The binder, an antibody Fv, covers a charged surface of the protein with UniProt accession O58714, formed by two helical stretches and the neighboring strands. All structures and binding changes here come from a computational model, and none is measured.

Target sequence: MRVDLNSDLGESFGRYKLGLDEEVMKYITSANVACGWHAGDPLVMRKTVRLAKENDVQVGAHPGYPDLMGFGRRYMKLTPEEARNYILYQVGALYAFAKAEGLELQHVKPHGALYNAMVKEEDLARAVIEGILDFDKDLILVTLSNSRVADIAEEMGLKVAHEVFADRAYNPDGTLVPRGRPGAVIEDKEEIAERVISMVKDGGIRAINGEWVDLKVDTICVHGDNPKAVEITSYIRKVLEEEGVKIVPMKEFI

Starting design: VH: EVQLLESGGGLVQPGGSLRLSCAASGFTFKDYAMSWVRQAPGKGLEWVSSISGRGGKTYYADSVKGRFTISRDNSKNTLYLQMNSLRAEDTAVYYCAKDLRYYPSGYFDYWGQGTTVTVSS VL: QAVLTQPASLSASPGASASLTCTLRSGINVGTYYIYWYQQKPGSPPQYLLRYKSDSDKQQGSGVPSRFSGSKDASANAGILLISGLQSEDEADYYCMIWHSSAWVFGGGTKLTVL

The two are predicted to dock like this:
């Protein structure tokens, strides 16, 4: 059994510091590096790519809506042409820093509201996938497990990694319960660990209403926002290793 | 071959305590959820409690919450049910059941023979 | 109101079919649930037969004959266990089960008599 661990990184901007990138980098296999639109800037991007190199962590682009003020978490209506070229631009921008450090990009994981909008809007999903394919057909798209987005990516010839979230409640249809609703976020590390093991060993989880949701597990999203988040991430890695799960970059099995 | 062997049943007075055991063999015990299901004489099946493979998640029927405790010792391949404050309505055959999954999923694919608990004055 | 309701008994002839129902109470939609079915013969522990959510999401127990199948009747808000080609050894108690409100819930059981 093999799984990737991914985390969103490089989210500092200017004088603002966000996250504990150096600490979380020790426990993950794939870094989703902000591309300067929702967060990050050229200096942060270069530093984050270098940090990933130093920790033998694979680098991927984390493109989002052009919404620094809202951290890319506010929906923005885009035309297909805008979405396609916004992705191409952001992936290319991060690639410049990866190339400068002698690295290739492994993957693309859309950020925030863009990630969620793709699950609901097929035209948007196709446009984002086209932008990735315009850049490099060998990149891996990270998207919600068993989503229509994953199916569309496969139809269009783009590799896909099915992503799961151990700290988020699921609806019965496999979507995530919106943040802010009761029970949407799981904070107890032992409960998170039980959920991670179920996702990996059983291929699924119980939804918020108690129904079973089948999940394909290629990558698990983990966090490094604060010391508690880093502790939980470290614990998830430890528990998976104790259960005999190989934690390797997604490129090794996708 | 999967085998489940319950023990520890017997006659006990109301308000008493009893601990049931279920010895498991023929599978990697820690990888599967386990459950207790009971059946009163002449009655249907009633789920009692379930526990995940590592023991980190437990569930209880409302009728036993606060009185019964499920646990497991993965080093001994043994499931337990500690029953306290026993009542006449707890009289039943208690079955140990193996889940097909790590997390309690309702696939009770193997059952033991049961052990009888009688709560009577 | 009971979460699951099953008829107490059902009779059918050898070679015929029996359709065992498991009705969910109002407020619970059968379409979103896995319905689990168990068989219990006198003096024996129950045995898992199958689970059913949809034709694309179902599972037969190991060694359970294909003449046992699951379905749903959405208009009746019910899970269905169909036993075709009834044999004398199919005479047993049959229980349905669902996961509801953080608990496994069994139906009251149906005694199937094969005459």
């Amino acid at each position: 059994m093999r799984v990737d661990l991914n985390s969103d990184l490089g989210e500092s901007f200017g004088r603002y510091k966000l996250g504990l990138d150096e600490e979380v980098m020790k426990y993950i296999t794939s870094a989703n590096v902000a591309c300067g639109w929702h967060a990050g800037d050229p200096l942060v991007m270069r530093k984050t790519v270098r940090l990933a190199k130093e920790n033998d962590v694979q680098v991927g682009a984390h493109p989002g809506y052009p919404d620094l003020m809202g951290f890319g978490r506010r929906y923005m209506k885009l035309t297909p042409e805008e979405a396609r070229n916004y992705i191409l631009y952001q992936v290319g921008a991060l690639y410049a820093f990866a190339k400068a450090e002698g690295l290739e990009l492994q993957h693309v994981k859309p950020h925030g509201a863009l990630y969620n909008a793709m699950v609901k809007e097929e035209d948007l999903a196709r446009a984002v996938i086209e932008g990735i394919l315009d850049f490099d057909k060998d990149l891996i798209l990270v998207t919600l497990s068993n989503s229509r987005v994953a199916d569309i990516a496969e139809e269009m010839g783009l590799k896909v990694a099915h992503e799961v979230f151990a700290d988020r409640a699921y609806n019965p249809d496999g979507t995530l319960v919106p943040r802010g609703r009761p029970g949407a976020v799981i904070e107890d590390k032992e409960e998170i660990a039980e959920r991670v093991i179920s996702m990996v060993k059983d291929g699924g989880i119980r939804a918020i209403n108690g129904e079973w949701v089948d999940l394909k597990v290629d990558t698990i999203c983990v966090h490094g926002d604060n010391p508690k988040a880093v502790e939980i991430t470290s614990y998830i890695r430890k528990v998976l290793e104790e259960e005999g799960v190989k934690i390797v970059p997604m490129k090794e099995f996708i | 071959e999967v085998q489940l062997l319950e023990s520890g049943g017997g006659l006990v007075q109301p308000g008493g305590s009893l601990r049931l055991s279920c010895a498991a063999s023929g599978f990697t015990f820690k990888d599967y959820a386990m459950s207790w299901v009971r059946q009163a004489p002449g009655k249907g099946l009633e789920w009692v409690s379930s526990i995940s493979g590592r023991g980190g998640k437990t569930y209880y029927a409302d009728s036993v919450k606060g009185r019964f405790t499920i646990s497991r010792d993965n080093s001994k391949n043994t499931l337990y049910l500690q029953m306290n404050s026993l009542r006449a309505e707890d009289t039943a055959v208690y079955y140990c059941a193996k889940d097909l999954r790590y997390y309690p999923s309702g696939y009770f694919d193997y059952w033991g023979q049961g052990t009888t608990v009688t709560v009577s004055s | 109101q009971a979460v699951l309701t099953q008829p107490a008994s059902l009779s059918a002839s050898p070679g015929a079919s029996a359709s065992l129902t498991c009705t969910l109470r109002s407020g619970i939609n059968v379409g979103t649930y896995y319905i689990y079915w168990y068989q219990q013969k006198p003096g024996s522990p129950p045995q898992y037969l199958l689970r059913y959510k949809s034709d694309s999401d179902k599972q037969q127990g190991s060694g359970v004959p294909s003449r046992f199948s699951g379905s749903k009747d959405a208009s009746a808000n019910a899970g269905i266990l169909l036993i075709s080609g009834l044999q004398s050894e199919d005479e047993a108690d049959y229980y349905c089960m669902i996961w509801h409100s953080s608990a496994w819930v069994f139906g009251g059981g149906t005694k199937l008599t094969v005459l």

The helices contribute E194, I197, S198, K201, D202, Y235, V239, E242 and E243, and the strands R206, G210, E211 and W212. Binder residues are marked VH or VL and numbered sequentially along each chain. Unmarked residues are the target's.

## Round 1

The takeaway for VH Y103R with VL W99Q: predicted binding deteriorates sharply. In the starting design, VH Y103 in CDR-H3 rests against S198 and R206 and makes a backbone hydrogen bond to D202, while VL W99 in CDR-L3 covers R206 and G210. The mutant has no reliable placement. Losing both aromatic faces around R206 is a plausible cause.

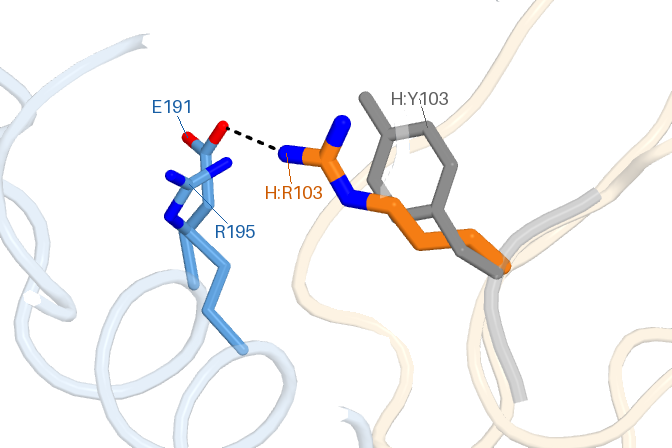
VH Y103R near target E191 and R195, with the old binder laid onto the new pose, the old side chain gray, the new one orange and target residues blue. The close-ups each come from a single predicted structure, whose polar contacts are dashed; the text counts only contacts that most of the models share.

## Round 2

VH K30S with VL Y34W is predicted to leave binding about unchanged. The CDR-H1 serine gives up a salt bridge to E243 but removes a positive charge beside K201, effects that may cancel. In CDR-L1, the tyrosine grazes E211 and W212, and the tryptophan only W212. Elsewhere, VH R101 gains a salt bridge to D214 and VH Y103 meets W212, while VH R54 leaves I197.

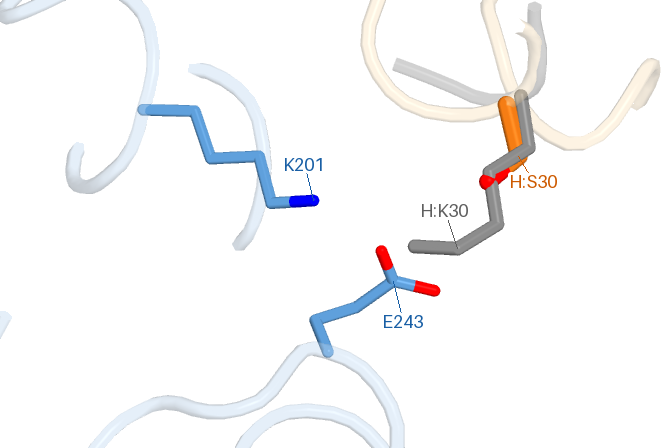
VH K30S with target K201 and E243.

## Round 3

Next come VH K30S, VH Y103W and VL S102Y. Predicted call: little effect on binding. VH S30 again sits clear of the target. The larger indole keeps the tyrosine's contacts and adds E194, R195, I205 and W212. VL Y102, replacing an unengaged CDR-L3 serine, hydrogen-bonds to the I208 backbone and lies against G210. The broader interface brings no net gain.

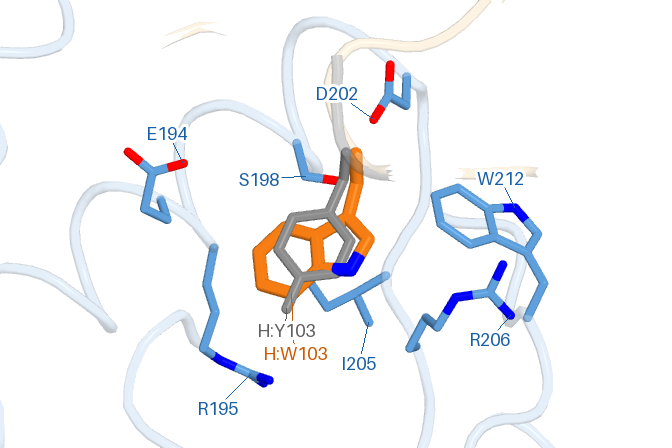
VH Y103W with target E194, R195, S198, D202, I205, R206 and W212.

## Round 4

VH K30S plus VL S102Y versus the working design: predicted slightly worse. The E243 salt bridge goes, and VL Y102 only brushes I208. Comparison with round 3 suggests that VH W103 offsets a small cost from this pair.

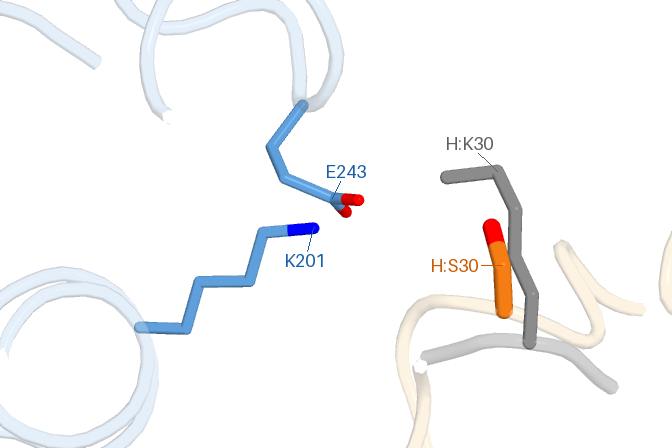
VH K30S beside target K201 and E243.

## Round 5

For VH R101V with VH Y102R, the takeaway is weaker predicted binding. In CDR-H3, VH R101 lies against D202 and W212, which the shorter valine hardly reaches. VH Y102 spans E194, I197, S198 and K201 and hydrogen-bonds to E194. Its replacement gains a salt bridge to D202 but loses E194 and S198 and brings positive charge near K201.

CDR-H2 picks up contacts with E194, but VH D31 loses its K201 salt bridge and VH Y103 loses S198 and D202. The new ion pair appears not to repay that disruption.

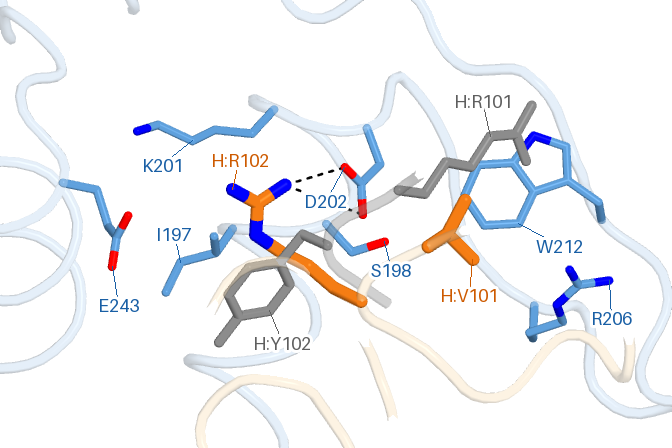
VH Y102R and VH R101V with target residues including S198, K201, D202 and W212.

## Round 6

VH K30S, VH Y107D and VL S102Y together are predicted to strengthen binding slightly. VH S30 and VL Y102 behave as in round 4, so the difference points to VH Y107D in CDR-H3. Neither side chain there holds a target contact, leaving the gain unexplained. All three mutations enter the working design.

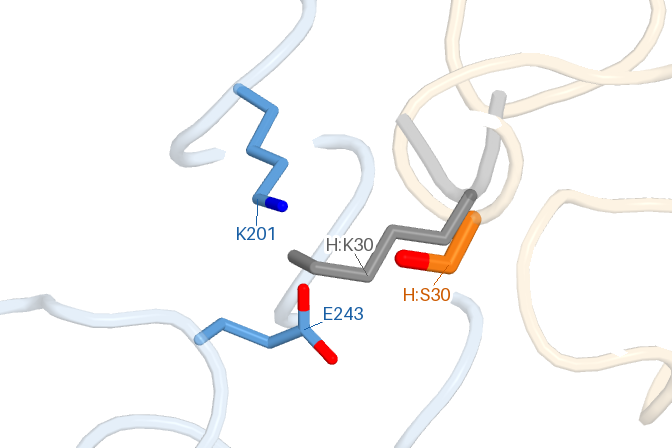
VH K30S shown with target K201 and E243.

## Round 7

This round looks at VH D107A with VL Y34E. Predicted call: slightly reduced binding. The glutamate trades a glancing contact with W212 for a salt bridge to R206, while VH 107 stays off the target. Either mutation could carry the cost.

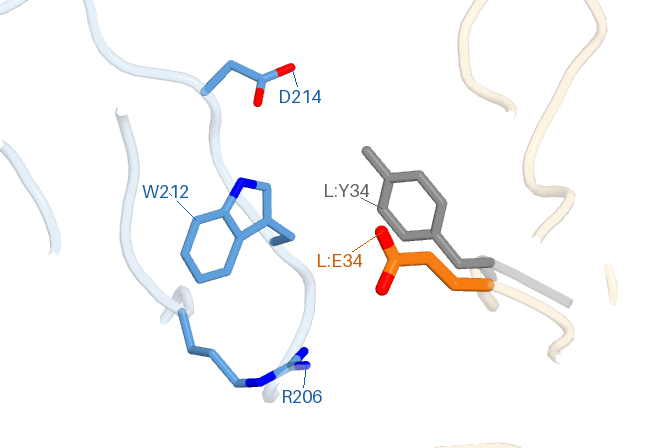
VL Y34E with target R206, W212 and D214.

## Round 8

VL T32S plus VL Y34E versus the working design: computed as slightly worse. Threonine and serine alike only skim E211 from CDR-L1. The glutamate now grazes R206 and W212 without a salt bridge, so that pairing seems fragile.

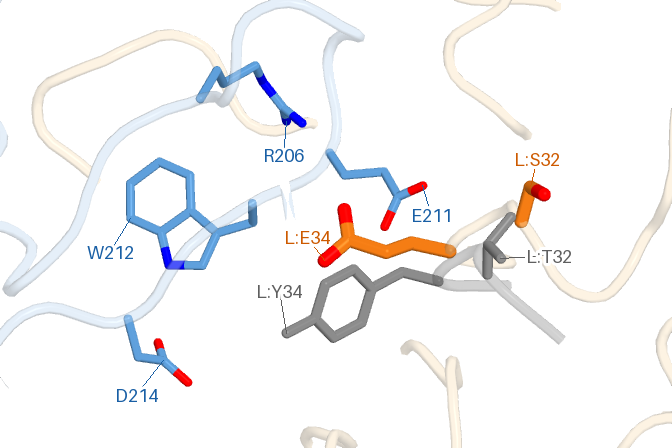
VL Y34E and VL T32S with target R206, E211, W212 and D214.

## Round 9

The takeaway for VH R54Y with VL T32R: modelled binding falls steeply, and no dependable pose emerges. VH R54 in CDR-H2 lies along I197, V239 and E243 and forms salt bridges to E242 and E243. Tyrosine cannot supply that charge. This is the likelier cause, since VL T32 hardly meets E211, although a bulky arginine there could also interfere.

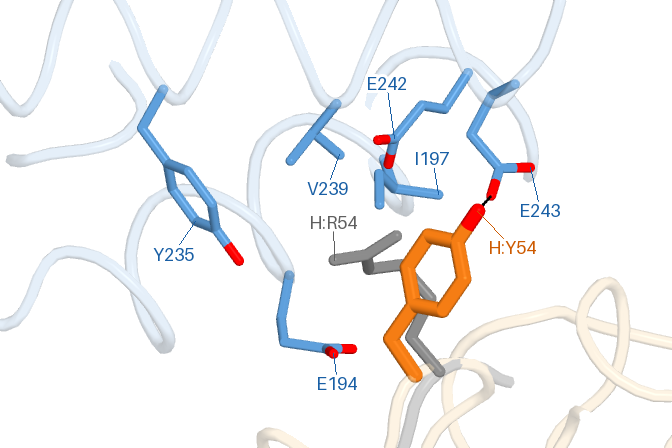
VH R54Y with target E194, I197, Y235, V239, E242 and E243.

## Round 10

VH Y102R with VL D57R is predicted to weaken binding greatly. The CDR-L2 mutation looks favorable locally, replacing a negative charge near D214 with a salt bridge to E211. VH R102, however, pairs with D202 beside the like-charged K201 and abandons E194, I197 and S198.

As in round 5, CDR-H2 gains contacts with E194 while VH D31 loses its salt bridge. VH R101 and VH Y103 also lose contacts with D202. The shared arginine is the probable culprit, though it is never tested alone.

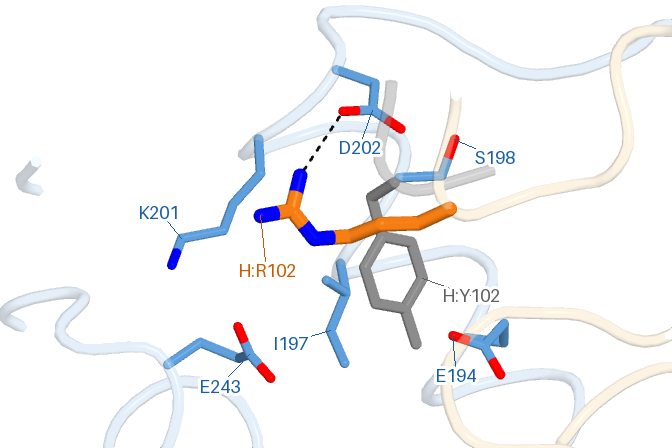
VH Y102R with target E194, I197, S198, K201, D202 and E243.

## Round 11

Next are VH S35H, VH D107W and VL Y34E. Predicted call: enhanced binding. Neither VH 35 in CDR-H1 nor VH 107 engages the target before or after, VL E34 just brushes W212 as the tyrosine does, and VH Y103 comes off R206. These contacts do not explain the gain. The working design takes all three.

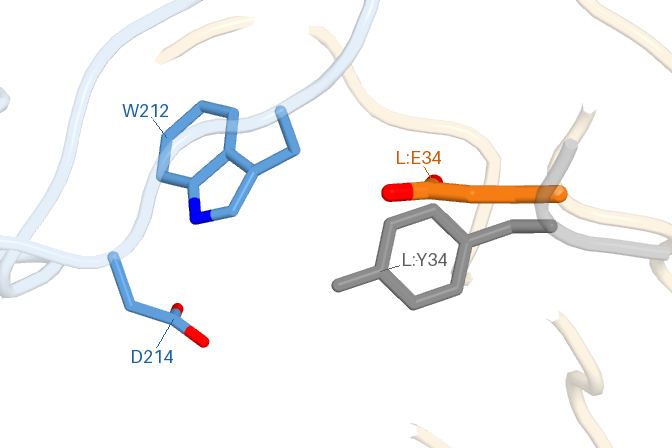
VL Y34E with target W212 and D214.

## Round 12

VH W107Y, VL K53Y and VL Y102S versus the working design: predicted far worse. VL K53 in CDR-L2 forms a salt bridge with E211 that neutral tyrosine cannot keep. The binder adopts a different pose, with VL Y53 grazing M1, VH Y107 grazing R2 and VL S102 hydrogen-bonding to E241.

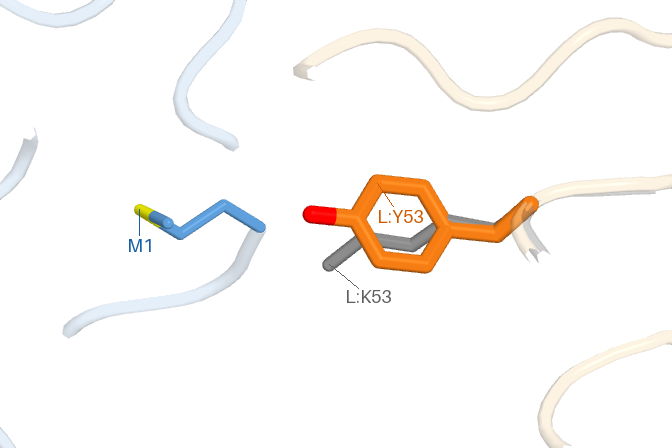
VL K53Y near target M1, with the old binder laid onto the new pose.

## Round 13

VH W107Y with VL Y102S is predicted to strengthen binding, and both reversions enter the working design. VH 107 remains out of contact and VL 102 loses only a faint touch on I208, so the reason is unclear. Round 12 differs only by VL K53Y, which ties that collapse to this mutation, plausibly through the lost E211 salt bridge.

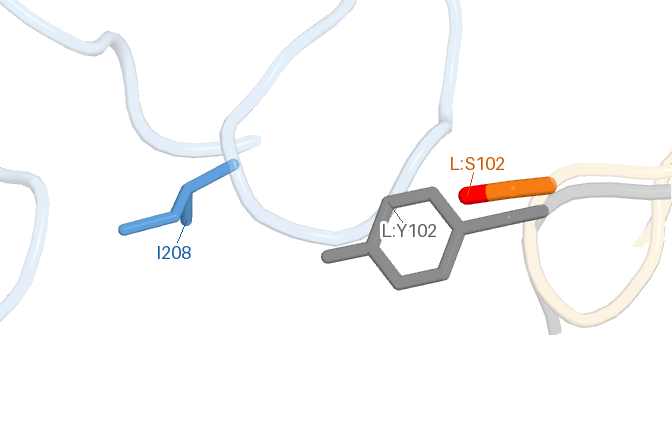
VL Y102S with target I208.

## Round 14

For VH G56S with VH R101D, the takeaway is much weaker predicted binding, with no trustworthy placement. VH G56 makes a backbone hydrogen bond to E194, and adding a side chain may distort this part of CDR-H2. Aspartate at VH 101 would shorten the side chain lying on W212 and put negative charge beside D202. Either could be responsible.

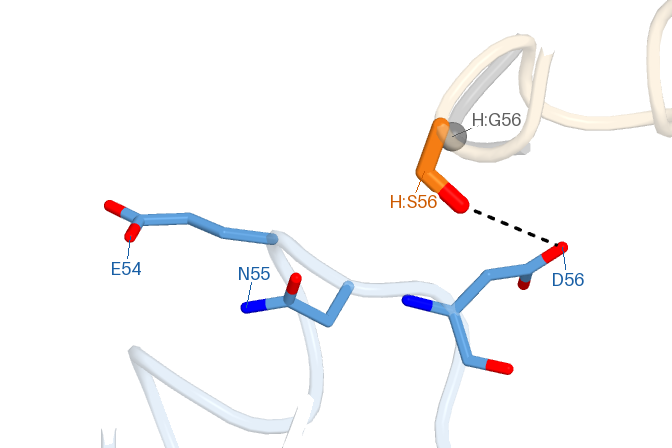
VH G56S near target E54, N55 and D56, with the old binder laid onto the new pose.

## What the predictions favor

The best design comes from round 13. It carries VH K30S, VH S35H and VL Y34E, and is predicted to bind far better than the start, with a confidently modelled interface.

Final design: VH: EVQLLESGGGLVQPGGSLRLSCAASGFTFSDYAMHWVRQAPGKGLEWVSSISGRGGKTYYADSVKGRFTISRDNSKNTLYLQMNSLRAEDTAVYYCAKDLRYYPSGYFDYWGQGTTVTVSS VL: QAVLTQPASLSASPGASASLTCTLRSGINVGTYEIYWYQQKPGSPPQYLLRYKSDSDKQQGSGVPSRFSGSKDASANAGILLISGLQSEDEADYYCMIWHSSAWVFGGGTKLTVL

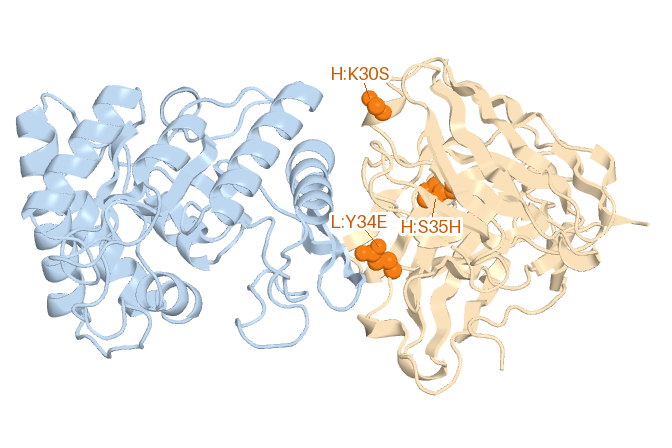
The final complex, with the target pale blue, the binder pale orange and side chains that differ from the start as orange spheres.

The gains arise at positions with little or no target contact, around a largely preserved core. There, the predictions favor tyrosine at VH 102 along the helix from E194 to D202, tyrosine or tryptophan at VH 103, and VL W99 over R206 and G210. They favor long arginines at VH 54, crossing I197 and V239 to reach E242, and at VH 101, against D202 and W212. VH D31 and VL K53 supply opposite charges for K201 and E211, while small VH S52 and VH G56 hydrogen-bond to E194.

The predictions disfavor designs that strip out these aromatics, remove the positive partners of E242 or E211, or place like charges beside K201 or D202. An added salt bridge or a larger contact patch is not enough by itself to improve predicted binding.